The target is chemotaxis protein CheC from Chloroflexota, or possibly one domain of it. Its binding site combines short helices with neighbouring loops, and the binder is a helical miniprotein of 82 residues. Nothing here was tested at the bench: all structures and effects on binding are computed.

Target sequence: MQISSELKDALAEIVNIGFGKAASSLSILIGQRILLEAPEAELYPFSEIDIVMSKLVRQNAMVVHQAFNGRIEGDVLLILDQDSSAMLVDLLSGGNGTIRRLTVSDREALLEIGNILLNAYIGSFGNLLRFKIGFSLPRLILDPVSVTIASLVKQDDYYSLVVRTEFHVMGSSVTGYVALILGTDSLNEMLKVLKEEL

Starting binder: MWERIRELLRRLVARASGKARERAEILLNAVEMLIERGEYPERFERAFAAALDVIEESGGRDPDEVVRRAYRALIETLREPD

A model of the two together, with the target as the first chain:
Amino acid sequence: MQISSELKDALAEIVNIGFGKAASSLSILIGQRILLEAPEAELYPFSEIDIVMSKLVRQNAMVVHQAFNGRIEGDVLLILDQDSSAMLVDLLSGGNGTIRRLTVSDREALLEIGNILLNAYIGSFGNLLRFKIGFSLPRLILDPVSVTIASLVKQDDYYSLVVRTEFHVMGSSVTGYVALILGTDSLNEMLKVLKEEL
Amino acid sequence: MWERIRELLRRLVARASGKARERAEILLNAVEMLIERGEYPERFERAFAAALDVIEESGGRDPDEVVRRAYRALIETLREPD
């Protein structure tokens, strides 16, 4: 199974619409503009997704995770290293993006940021594809992130689509990723709708 | 058990190859993170205990096979509901 350039373009458009709206809202809250990189979409064999995810998620990463379900199902992740997490929380509190140790209350702020970004990201897929999509409550995954994410991969899928979007906060060194993971059945449902719209 | 499984995983990383080595590195990095933080959630204690049992029972076997079995045991234990 290969991802056509038309599918990649459609995914980029969906991501830009939804994540752009969420980024604007978050930009107001933190007082800094958020820039989005072009999304990267790749198919990986089921047997390799754990290795792929371990390379995306560094040892000290903080991850906000939501599962989604409905006509399509999968996982969406907000991935930040510890420095970016600390700076982002500081910006949300009205600071200048200073690196400091995260407190327990800082973890709640990260969950709120993740909820804003991930709901908008997946909601854009639901709205464009006309799918009813339900979300789990967001949860913070701290450690060990790599094995926890590996345990989320469904064993009965043949391939997984990973859509990765990098973002940057202007005026600071904050960077992060949003990753969408879809199994084969959900990818096929999405392709049916996108093929009809193309 | 954490220092023990860390030492065993270091040996497996040195001996394994290909994807087995990469998975051994995933397990080692997880163990090192848990040791560094000094907090051991019960589900990870169960999962790494399962992996340790596999590693210790597998003396003399192909290191790639040992890693595959230990990794599988760990992941299956993490998937178990509470």
């Amino acid at each position: 199974m290969q991802i056509s350039s038309e599918l990649k373009d459609a995914l980029a458009e969906i991501v830009n619409i939804g994540f752009g709206k969420a980024a604007s809202s978050l930009s107001i809250l933190i007082g800094q503009r958020i820039l989005l990189e072009a999304p990267e979409a790749e198919l990986y064999p089921f047997s390799e997704i754990d290795i792929v995810m371990s390379k995306l998620v560094r040892q000290n990463a903080m991850v906000v995770h939501q599962a989604f379900n409905g006509r399509i199902e999968g996982d969406v992740l907000l991935i930040l290293d510890q420095d970016s997490s600390a700076m982002l929380v500081d910006l949300l509190s009205g600071g200048n993006g200073t690196i400091r140790r995260l407190t327990v209350s800082d973890r709640e702020a990260l969950l709120e940021i993740g909820n804003i970004l991930l709901n908008a990201y997946i909601g854009s897929f639901g709205n464009l594809l006309r799918f009813k999509i339900g979300f789990s409550l967001p949860r913070l995954i701290l450690d060990p992130v790599s094995v926890t994410i590996a345990s989320l991969v469904k064993q009965d899928d043949y391939y997984s689509l990973v859509v990765r979007t990098e973002f940057h906060v202007m005026g600071s060194s904050v960077t992060g990723y949003v990753a969408l993971i879809l199994g084969t059945d959900s990818l096929n449902e999405m392709l049916k709708v996108l093929k009809e719209e193309l | 058990m954490w220092e023990r499984i860390r030492e065993l995983l270091r040996r497996l990383v040195a001996r394994a190859s290909g994807k087995a080595r990469e998975r051994a590195e995933i397990l080692l990095n997880a163990v090192e993170m848990l040791i560094e933080r000094g907090e051991y959630p019960e589900r990870f204690e169960r999962a790494f205990a399962a992996a340790l049992d596999v590693i210790e029972e597998s003396g003399g076997r192909d290191p790639d096979e040992v890693v595959r079995r230990a990794y599988r045991a760990l992941i299956e234990t993490l998937r178990e509901p509470d």

The site includes an acidic stretch around the target's Glu48 and Asp50, a mostly nonpolar patch at Pro144 and Val147, and a segment running from Ala150 to Gln155. Every substitution is in the binder, and each trial is built on and compared with the best design so far.

## Trial 1: positions 22, 71, 74 and 78

Glutamate 22 to phenylalanine, tyrosine 71 to glutamate, leucine 74 to methionine and leucine 78 to lysine are together predicted to be severely damaging. No reliable complex emerges. Glu71 would put like charges together where Tyr71 hydrogen-bonded to the target's Asp50, and Lys78 would bring a charge against its nonpolar Val147. Either could contribute.

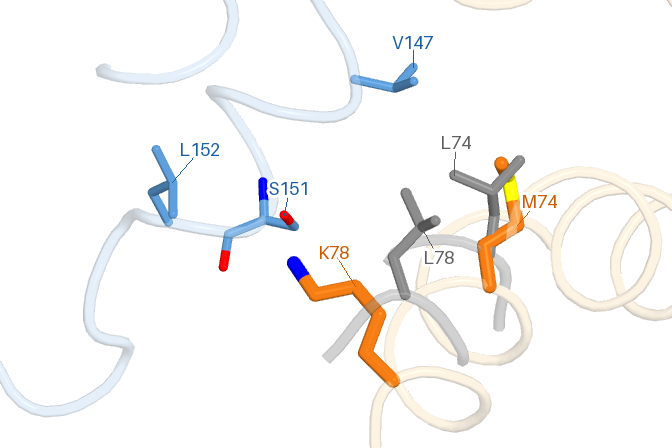
Leucine 78 to lysine and leucine 74 to methionine, laid onto the earlier pose near Val147 and Ser151, with old side chains gray, new ones orange and target residues blue. These views use one predicted model apiece and draw its polar contacts as dashes; the description keeps to bonds found in a majority of the models.

## Trial 2: positions 44 and 71

Severe damage is predicted for phenylalanine 44 to glutamate with tyrosine 71 to histidine. The binder's placement becomes uncertain. Phe44 lay against the target's Asp143, Pro144 and Val147, where an acid probably suits neither the charge nor the nonpolar surface. The shorter His71 may also fall short of the target's Asp50.

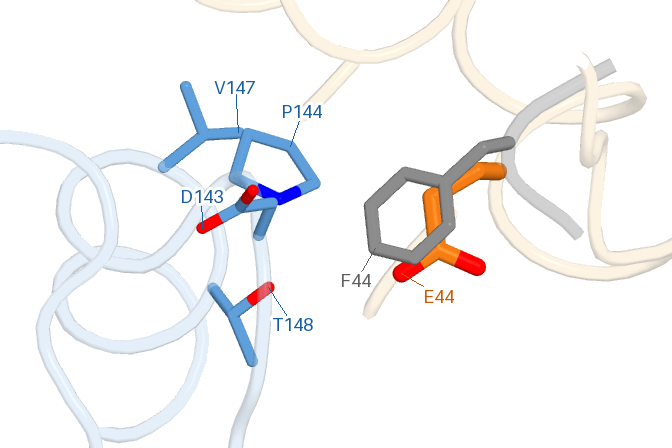
Phenylalanine 44 to glutamate, with the target's Asp143, Pro144 and Val147.

## Trial 3: positions 33, 71, 74 and 79

Methionine 33 to phenylalanine, tyrosine 71 to phenylalanine, leucine 74 to methionine and arginine 79 to histidine are predicted to be damaging. Phe33 trades the target's Pro144 for Gln59. Phe71, lacking a hydroxyl, cannot hydrogen-bond to Asp50, while His79 keeps the backbone bond to Ser151 but loses that to Val153. These polar losses may explain the decline.

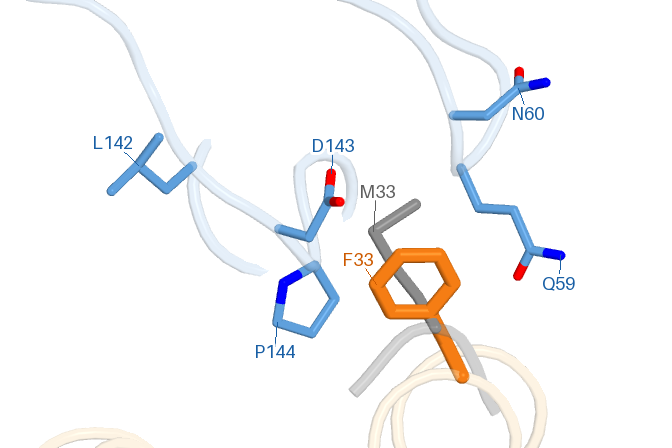
Methionine 33 to phenylalanine, with the target's Gln59, Asp143 and Pro144.

## Trial 4: positions 19, 23 and 36

Combining lysine 19 to isoleucine, arginine 23 to leucine and glutamate 36 to glutamine is predicted to be highly damaging. No trustworthy arrangement is found. Lys19 and Arg23 formed salt bridges with the target's Glu48 and Asp50, which hydrocarbon side chains cannot do. Glu36 only grazed the target.

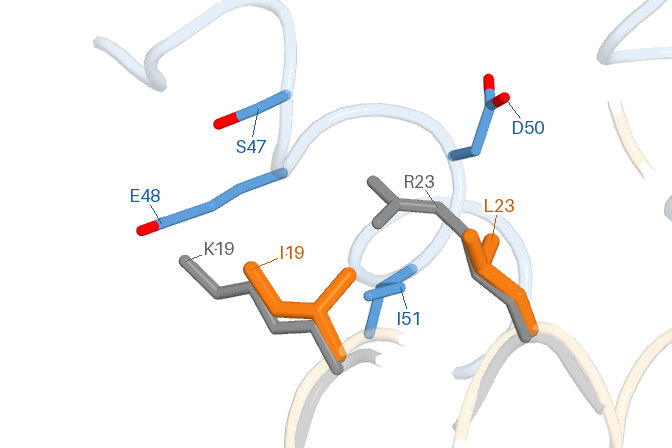
Arginine 23 to leucine and lysine 19 to isoleucine, with the target's Glu48, Asp50 and Ile51.

## Trial 5: positions 22, 33 and 44

Glutamate 22 to aspartate, methionine 33 to arginine and phenylalanine 44 to tyrosine are predicted to be advantageous, and all are carried forward. Arg33 takes over the salt bridge to the target's Asp143 from the binder's Arg37. Tyr44 keeps its ring against the target's Pro144 and adds a hydrogen bond to Thr148. Asp22 gives up the salt bridge to the target's Lys55. No single substitution can be credited.

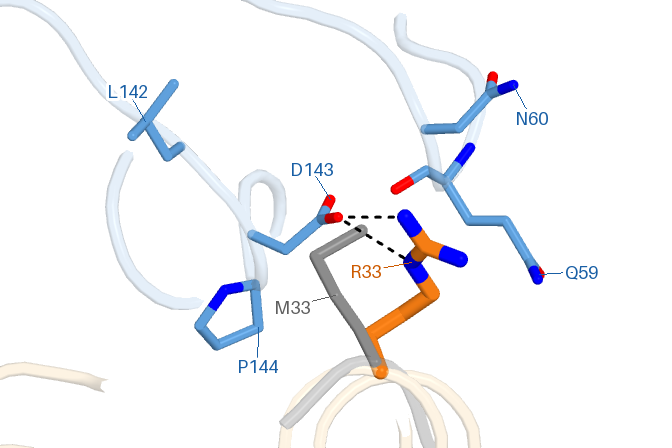
Methionine 33 to arginine, with the target's Gln59, Asp143 and Pro144.

## Trial 6: positions 19, 75 and 79

Lysine 19 to aspartate, isoleucine 75 to leucine and arginine 79 to methionine are predicted to do severe damage. The complex is no longer well defined. Asp19 would face a like charge in the target's Glu48, and Met79 cannot donate arginine's hydrogen bonds to the backbone of Ala150 and Ser151.

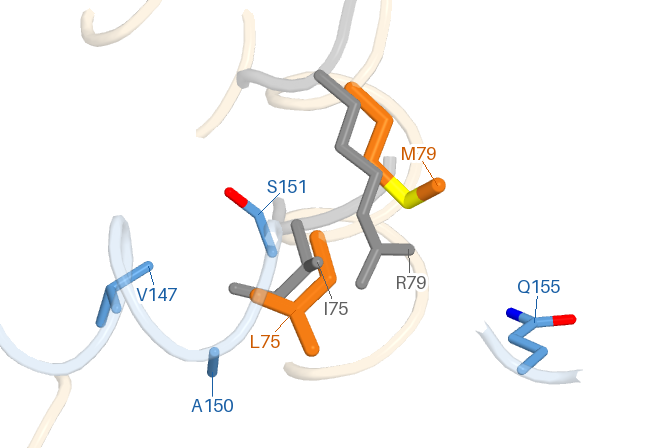
Isoleucine 75 to leucine and arginine 79 to methionine, with the target's Ala150, Ser151 and Gln155.

## Trial 7: positions 23 and 44

With arginine 23 to threonine and tyrosine 44 to serine, the predicted damage is large. The binder finds no dependable position. Thr23 has no charge to offer the target's Asp50, and Ser44 keeps a hydroxyl but lacks the ring that covered Pro144.

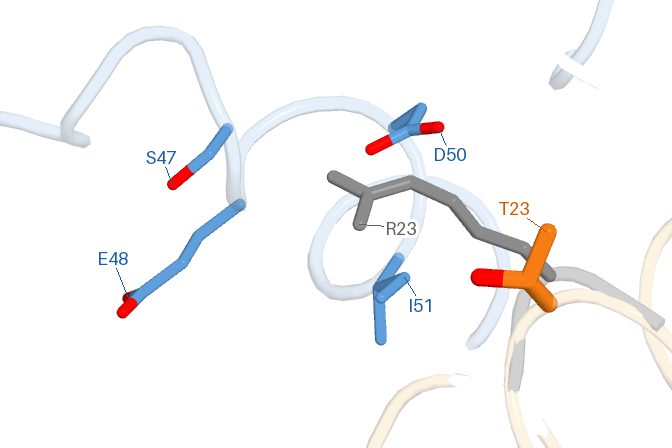
Arginine 23 to threonine, with the target's Ser47, Asp50 and Ile51.

## Trial 8: positions 22, 34 and 74

Aspartate 22 to glutamate, leucine 34 to phenylalanine and leucine 74 to glutamine are predicted to be very damaging. Glu22 recovers the salt bridge to the target's Lys55, and Phe34 still meets Pro144. However, Gln74 scarcely reaches the target's Val147, and the binder's Leu78 loses it. A recovered charge pair apparently cannot offset the other changes.

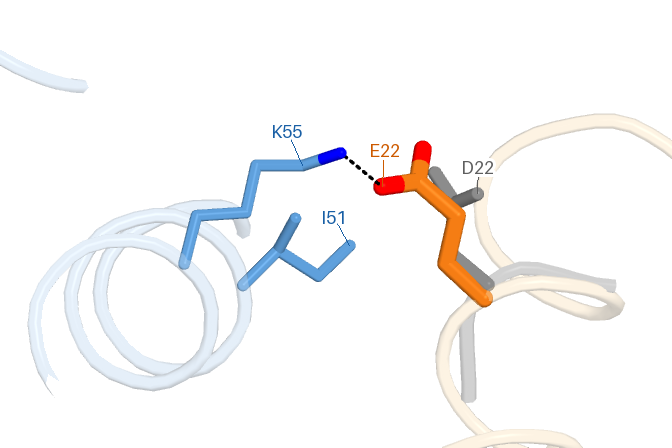
Aspartate 22 to glutamate, with the target's Ile51 and Lys55.

## Trial 9: positions 19, 26 and 30

The prediction for lysine 19 to leucine, isoleucine 26 to valine and alanine 30 to arginine is severe damage. No credible complex results. Ala30 sat against the target's Pro144 and Val147, probably leaving little room for arginine. Val26 offers less surface to the target's Ile51 and Ser54, and Leu19 cannot pair with Glu48.

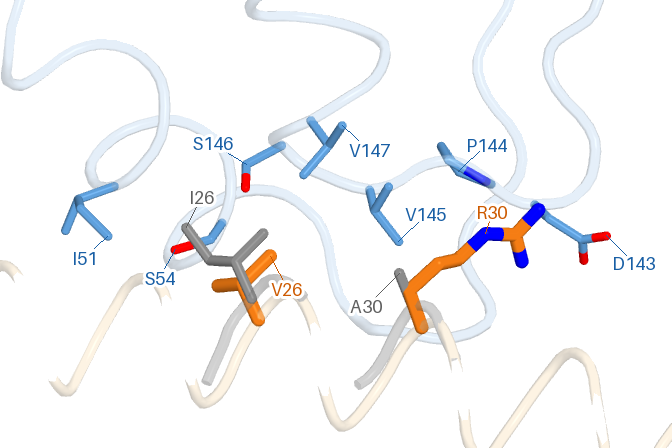
Alanine 30 to arginine and isoleucine 26 to valine, with the target's Ile51, Ser54, Pro144 and Val147.

## Trial 10: positions 23, 33 and 34

Arginine 23 to lysine, arginine 33 to serine and leucine 34 to methionine are predicted to be damaging. Lys23 preserves the salt bridge to the target's Asp50 but loses the hydrogen bond to the Ser47 backbone; arginine's branched tip can serve both. Ser33 hydrogen-bonds to the target's Asp143, whose salt bridge returns to the binder's Arg37. Met34 stays on Pro144.

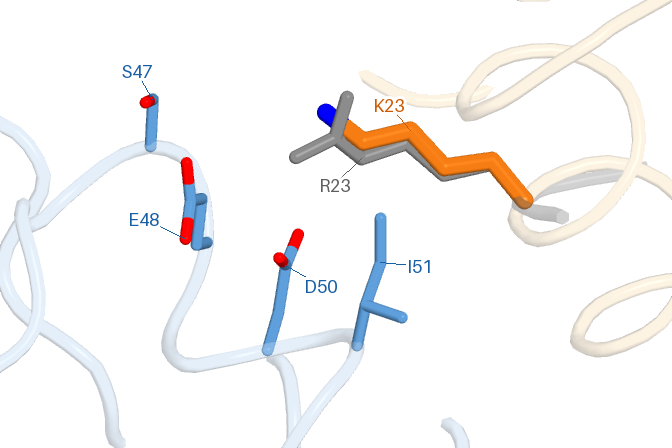
Arginine 23 to lysine, with the target's Ser47, Asp50 and Ile51.

## Trial 11: positions 23 and 79

Pairing arginine 23 to lysine with arginine 79 to glutamine is predicted to be severely damaging. The binding arrangement becomes unclear. Both arginines hydrogen-bonded to the target's backbone, Arg23 at Ser47 and Arg79 at Ala150 and Ser151, so these shorter replacements may loosen separate anchors at once.

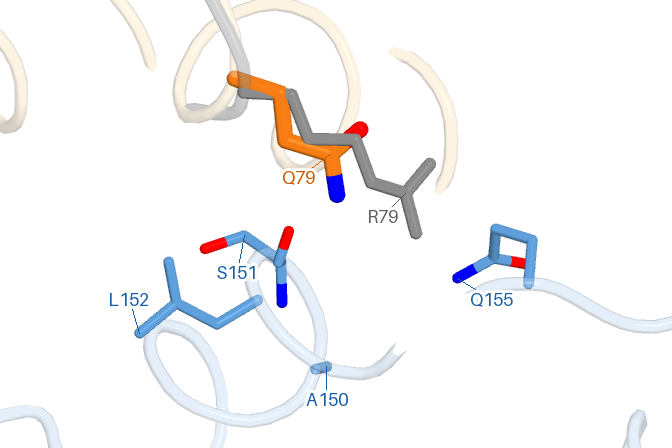
Arginine 79 to glutamine, laid onto the earlier pose beside the target's Ala150, Ser151 and Gln155.

## Trial 12: positions 27, 34 and 75

Heavy damage is predicted from leucine 27 to phenylalanine, leucine 34 to phenylalanine and isoleucine 75 to valine. The binder cannot be placed with confidence. The new rings may crowd the region facing the target's Pro144 and Val147, while Val75 offers less to Ala150 and Ser151. The contacts alone do not settle the cause.

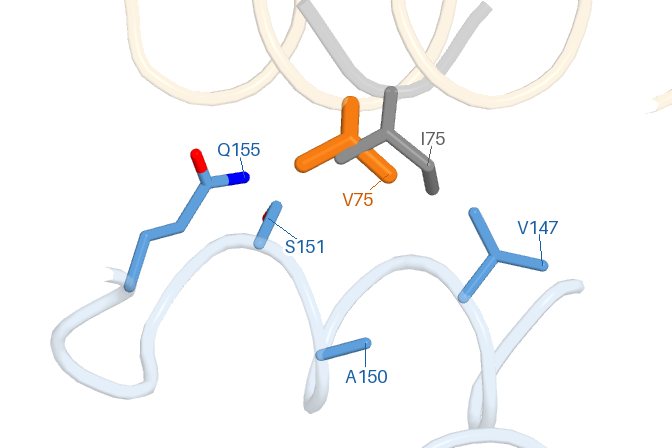
Isoleucine 75 to valine, with the target's Ala150 and Ser151.

## Trial 13: positions 37 and 44

Arginine 37 to glycine with tyrosine 44 to phenylalanine is predicted to be tolerated, leaving the design essentially unchanged in quality; neither is kept. Gly37 drops its contacts with the target's Leu142 and Asp143. Phe44 loses the bond to Thr148 but still covers Pro144, suggesting that the ring matters more than the hydroxyl.

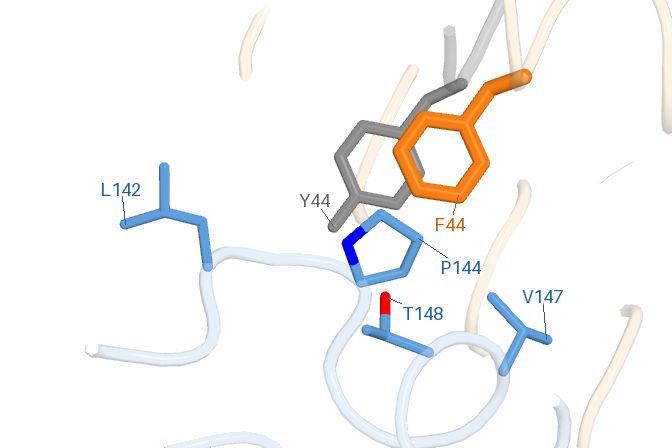
Tyrosine 44 to phenylalanine, with the target's Pro144 and Thr148.

## Trial 14: positions 34 and 43

An advantage is predicted for leucine 34 to isoleucine with arginine 43 to glutamate, and both are retained. Ile34 rests on the target's Pro144 as leucine did, and position 43 makes no lasting target contact either way. Elsewhere, the binder's Lys19 gains a hydrogen bond to Ser47 and its Arg37 a salt bridge to Asp143, though packing on Val147 thins. The benefit may be indirect.

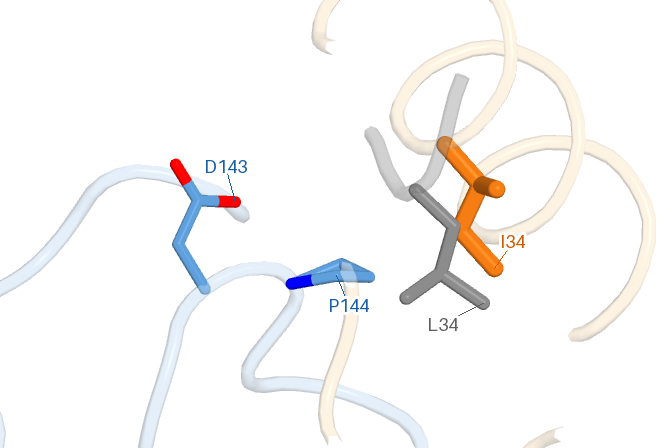
Leucine 34 to isoleucine, with the target's Asp143 and Pro144.

## Trial 15: positions 19, 27, 39 and 74

Lysine 19 to leucine, leucine 27 to phenylalanine, glutamate 39 to leucine and leucine 74 to asparagine are predicted to be highly damaging. No convincing complex forms. Leu19 cannot reproduce lysine's bonds to the target's Ser47 and Glu48. The other replaced residues only brushed the target, but may have supported the binder's fold.

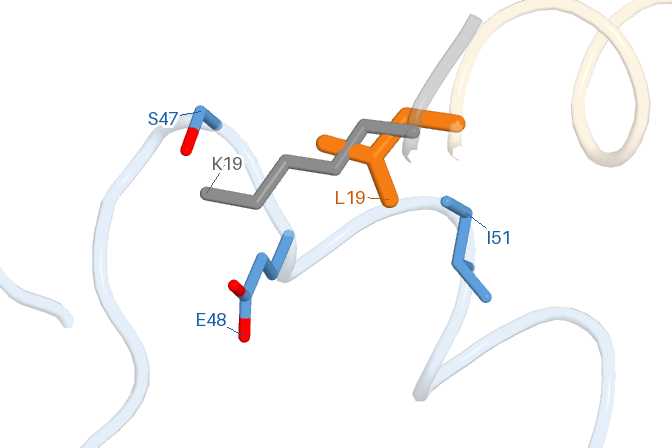
Lysine 19 to leucine, with the target's Ser47, Glu48 and Ile51.

## Trial 16: positions 34 and 80

Isoleucine 34 to leucine with glutamate 80 to arginine is predicted to be damaging. Leu34 keeps contact with the target's Pro144, and neither residue at 80 steadily engages the target. The binder's Lys19 loses its bond to Ser47 and its Arg37 the salt bridge to Asp143, again suggesting an indirect effect.

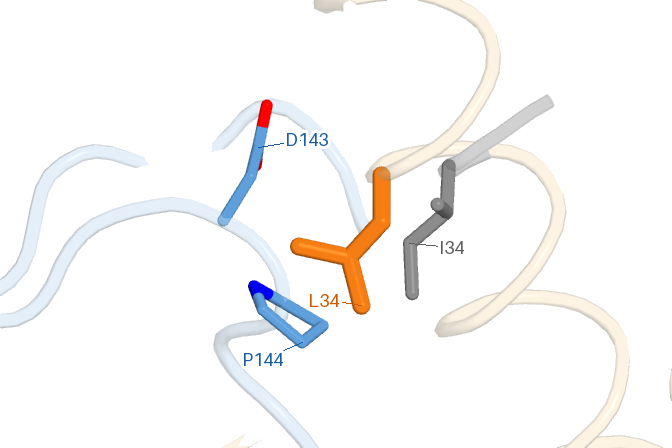
Isoleucine 34 to leucine, with the target's Asp143 and Pro144.

## Trial 17: positions 23 and 27

For arginine 23 to lysine with leucine 27 to glutamine, the predicted damage is severe. The binder's position is unresolved. Lysine may again miss the target's Ser47 backbone, while Gln27 puts a polar group near its nonpolar Val147.

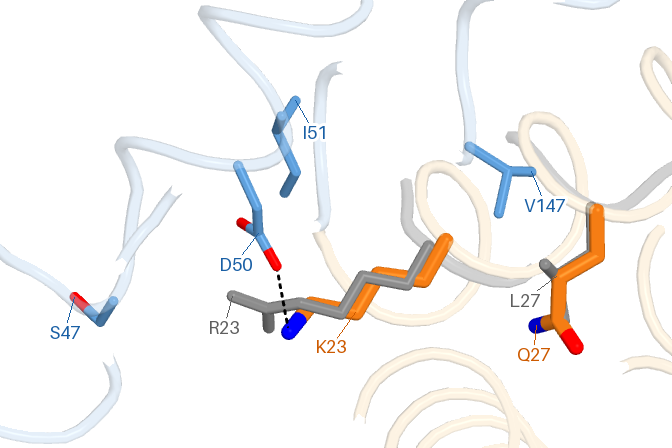
Arginine 23 to lysine and leucine 27 to glutamine, with the target's Ser47, Asp50 and Val147.

## Trial 18: positions 34, 37, 75 and 80

Isoleucine 34 to leucine, arginine 37 to methionine, isoleucine 75 to serine and glutamate 80 to arginine are predicted to be advantageous, and all are kept. Met37 lies against the target's Asp143 without arginine's polar bonds, and Ser75 retains Ser151 but leaves Ala150. The binder's Ile26 and Ala30 gain contact with Val147, perhaps reflecting a closer fit. Since Leu34 and Arg80 alone fared worse in trial 16, the difference lies with Met37, Ser75 or both.

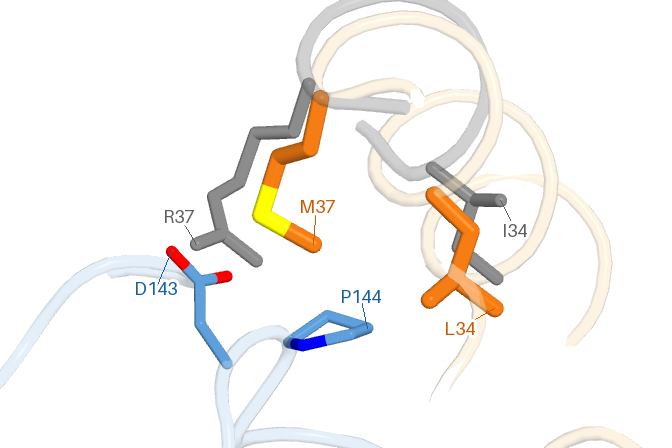
Arginine 37 to methionine and isoleucine 34 to leucine, with the target's Asp143 and Pro144.

## What the target wants from a binder

The design from trial 18 is the best overall, predicted to be far better than the start and to have a well-defined interface. It differs from the start by Asp22, Arg33, Met37, Glu43, Tyr44, Ser75 and Arg80.

Final binder: MWERIRELLRRLVARASGKARDRAEILLNAVERLIEMGEYPEEYERAFAAALDVIEESGGRDPDEVVRRAYRALSETLRRPD

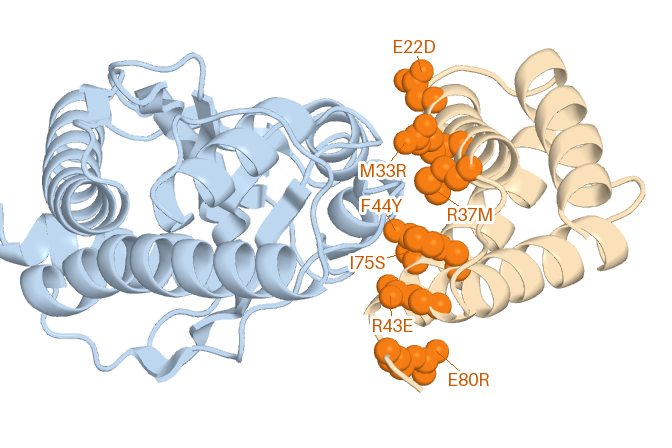
The final complex, with the target pale blue, the binder pale orange and side chains that differ from the start as orange spheres.

The predictions favor a nonpolar centre with polar anchors around it. Over the target's Pro144 and Val147, they favor small Ala30, aliphatic residues at binder positions 26, 34 and 78, and an aromatic ring at 44. At the target's Asp50 they favor Arg23, which also bonds to the Ser47 backbone, and the hydroxyl of Tyr71, with Lys19 nearby. The binder's Arg33 pairs with Asp143, and its Arg79 holds the backbone at Ser151 and Val153. Positions 37 and 75 appear more flexible.

Although these substitutions came in groups, the predictions argue against replacing the binder's Lys19, Arg23, Tyr71 or Arg79, even with lysine at 23. They also disfavor acids facing the target's acids, added bulk at 27, 30 or 34, and polar replacements for the leucines near the target's Val147.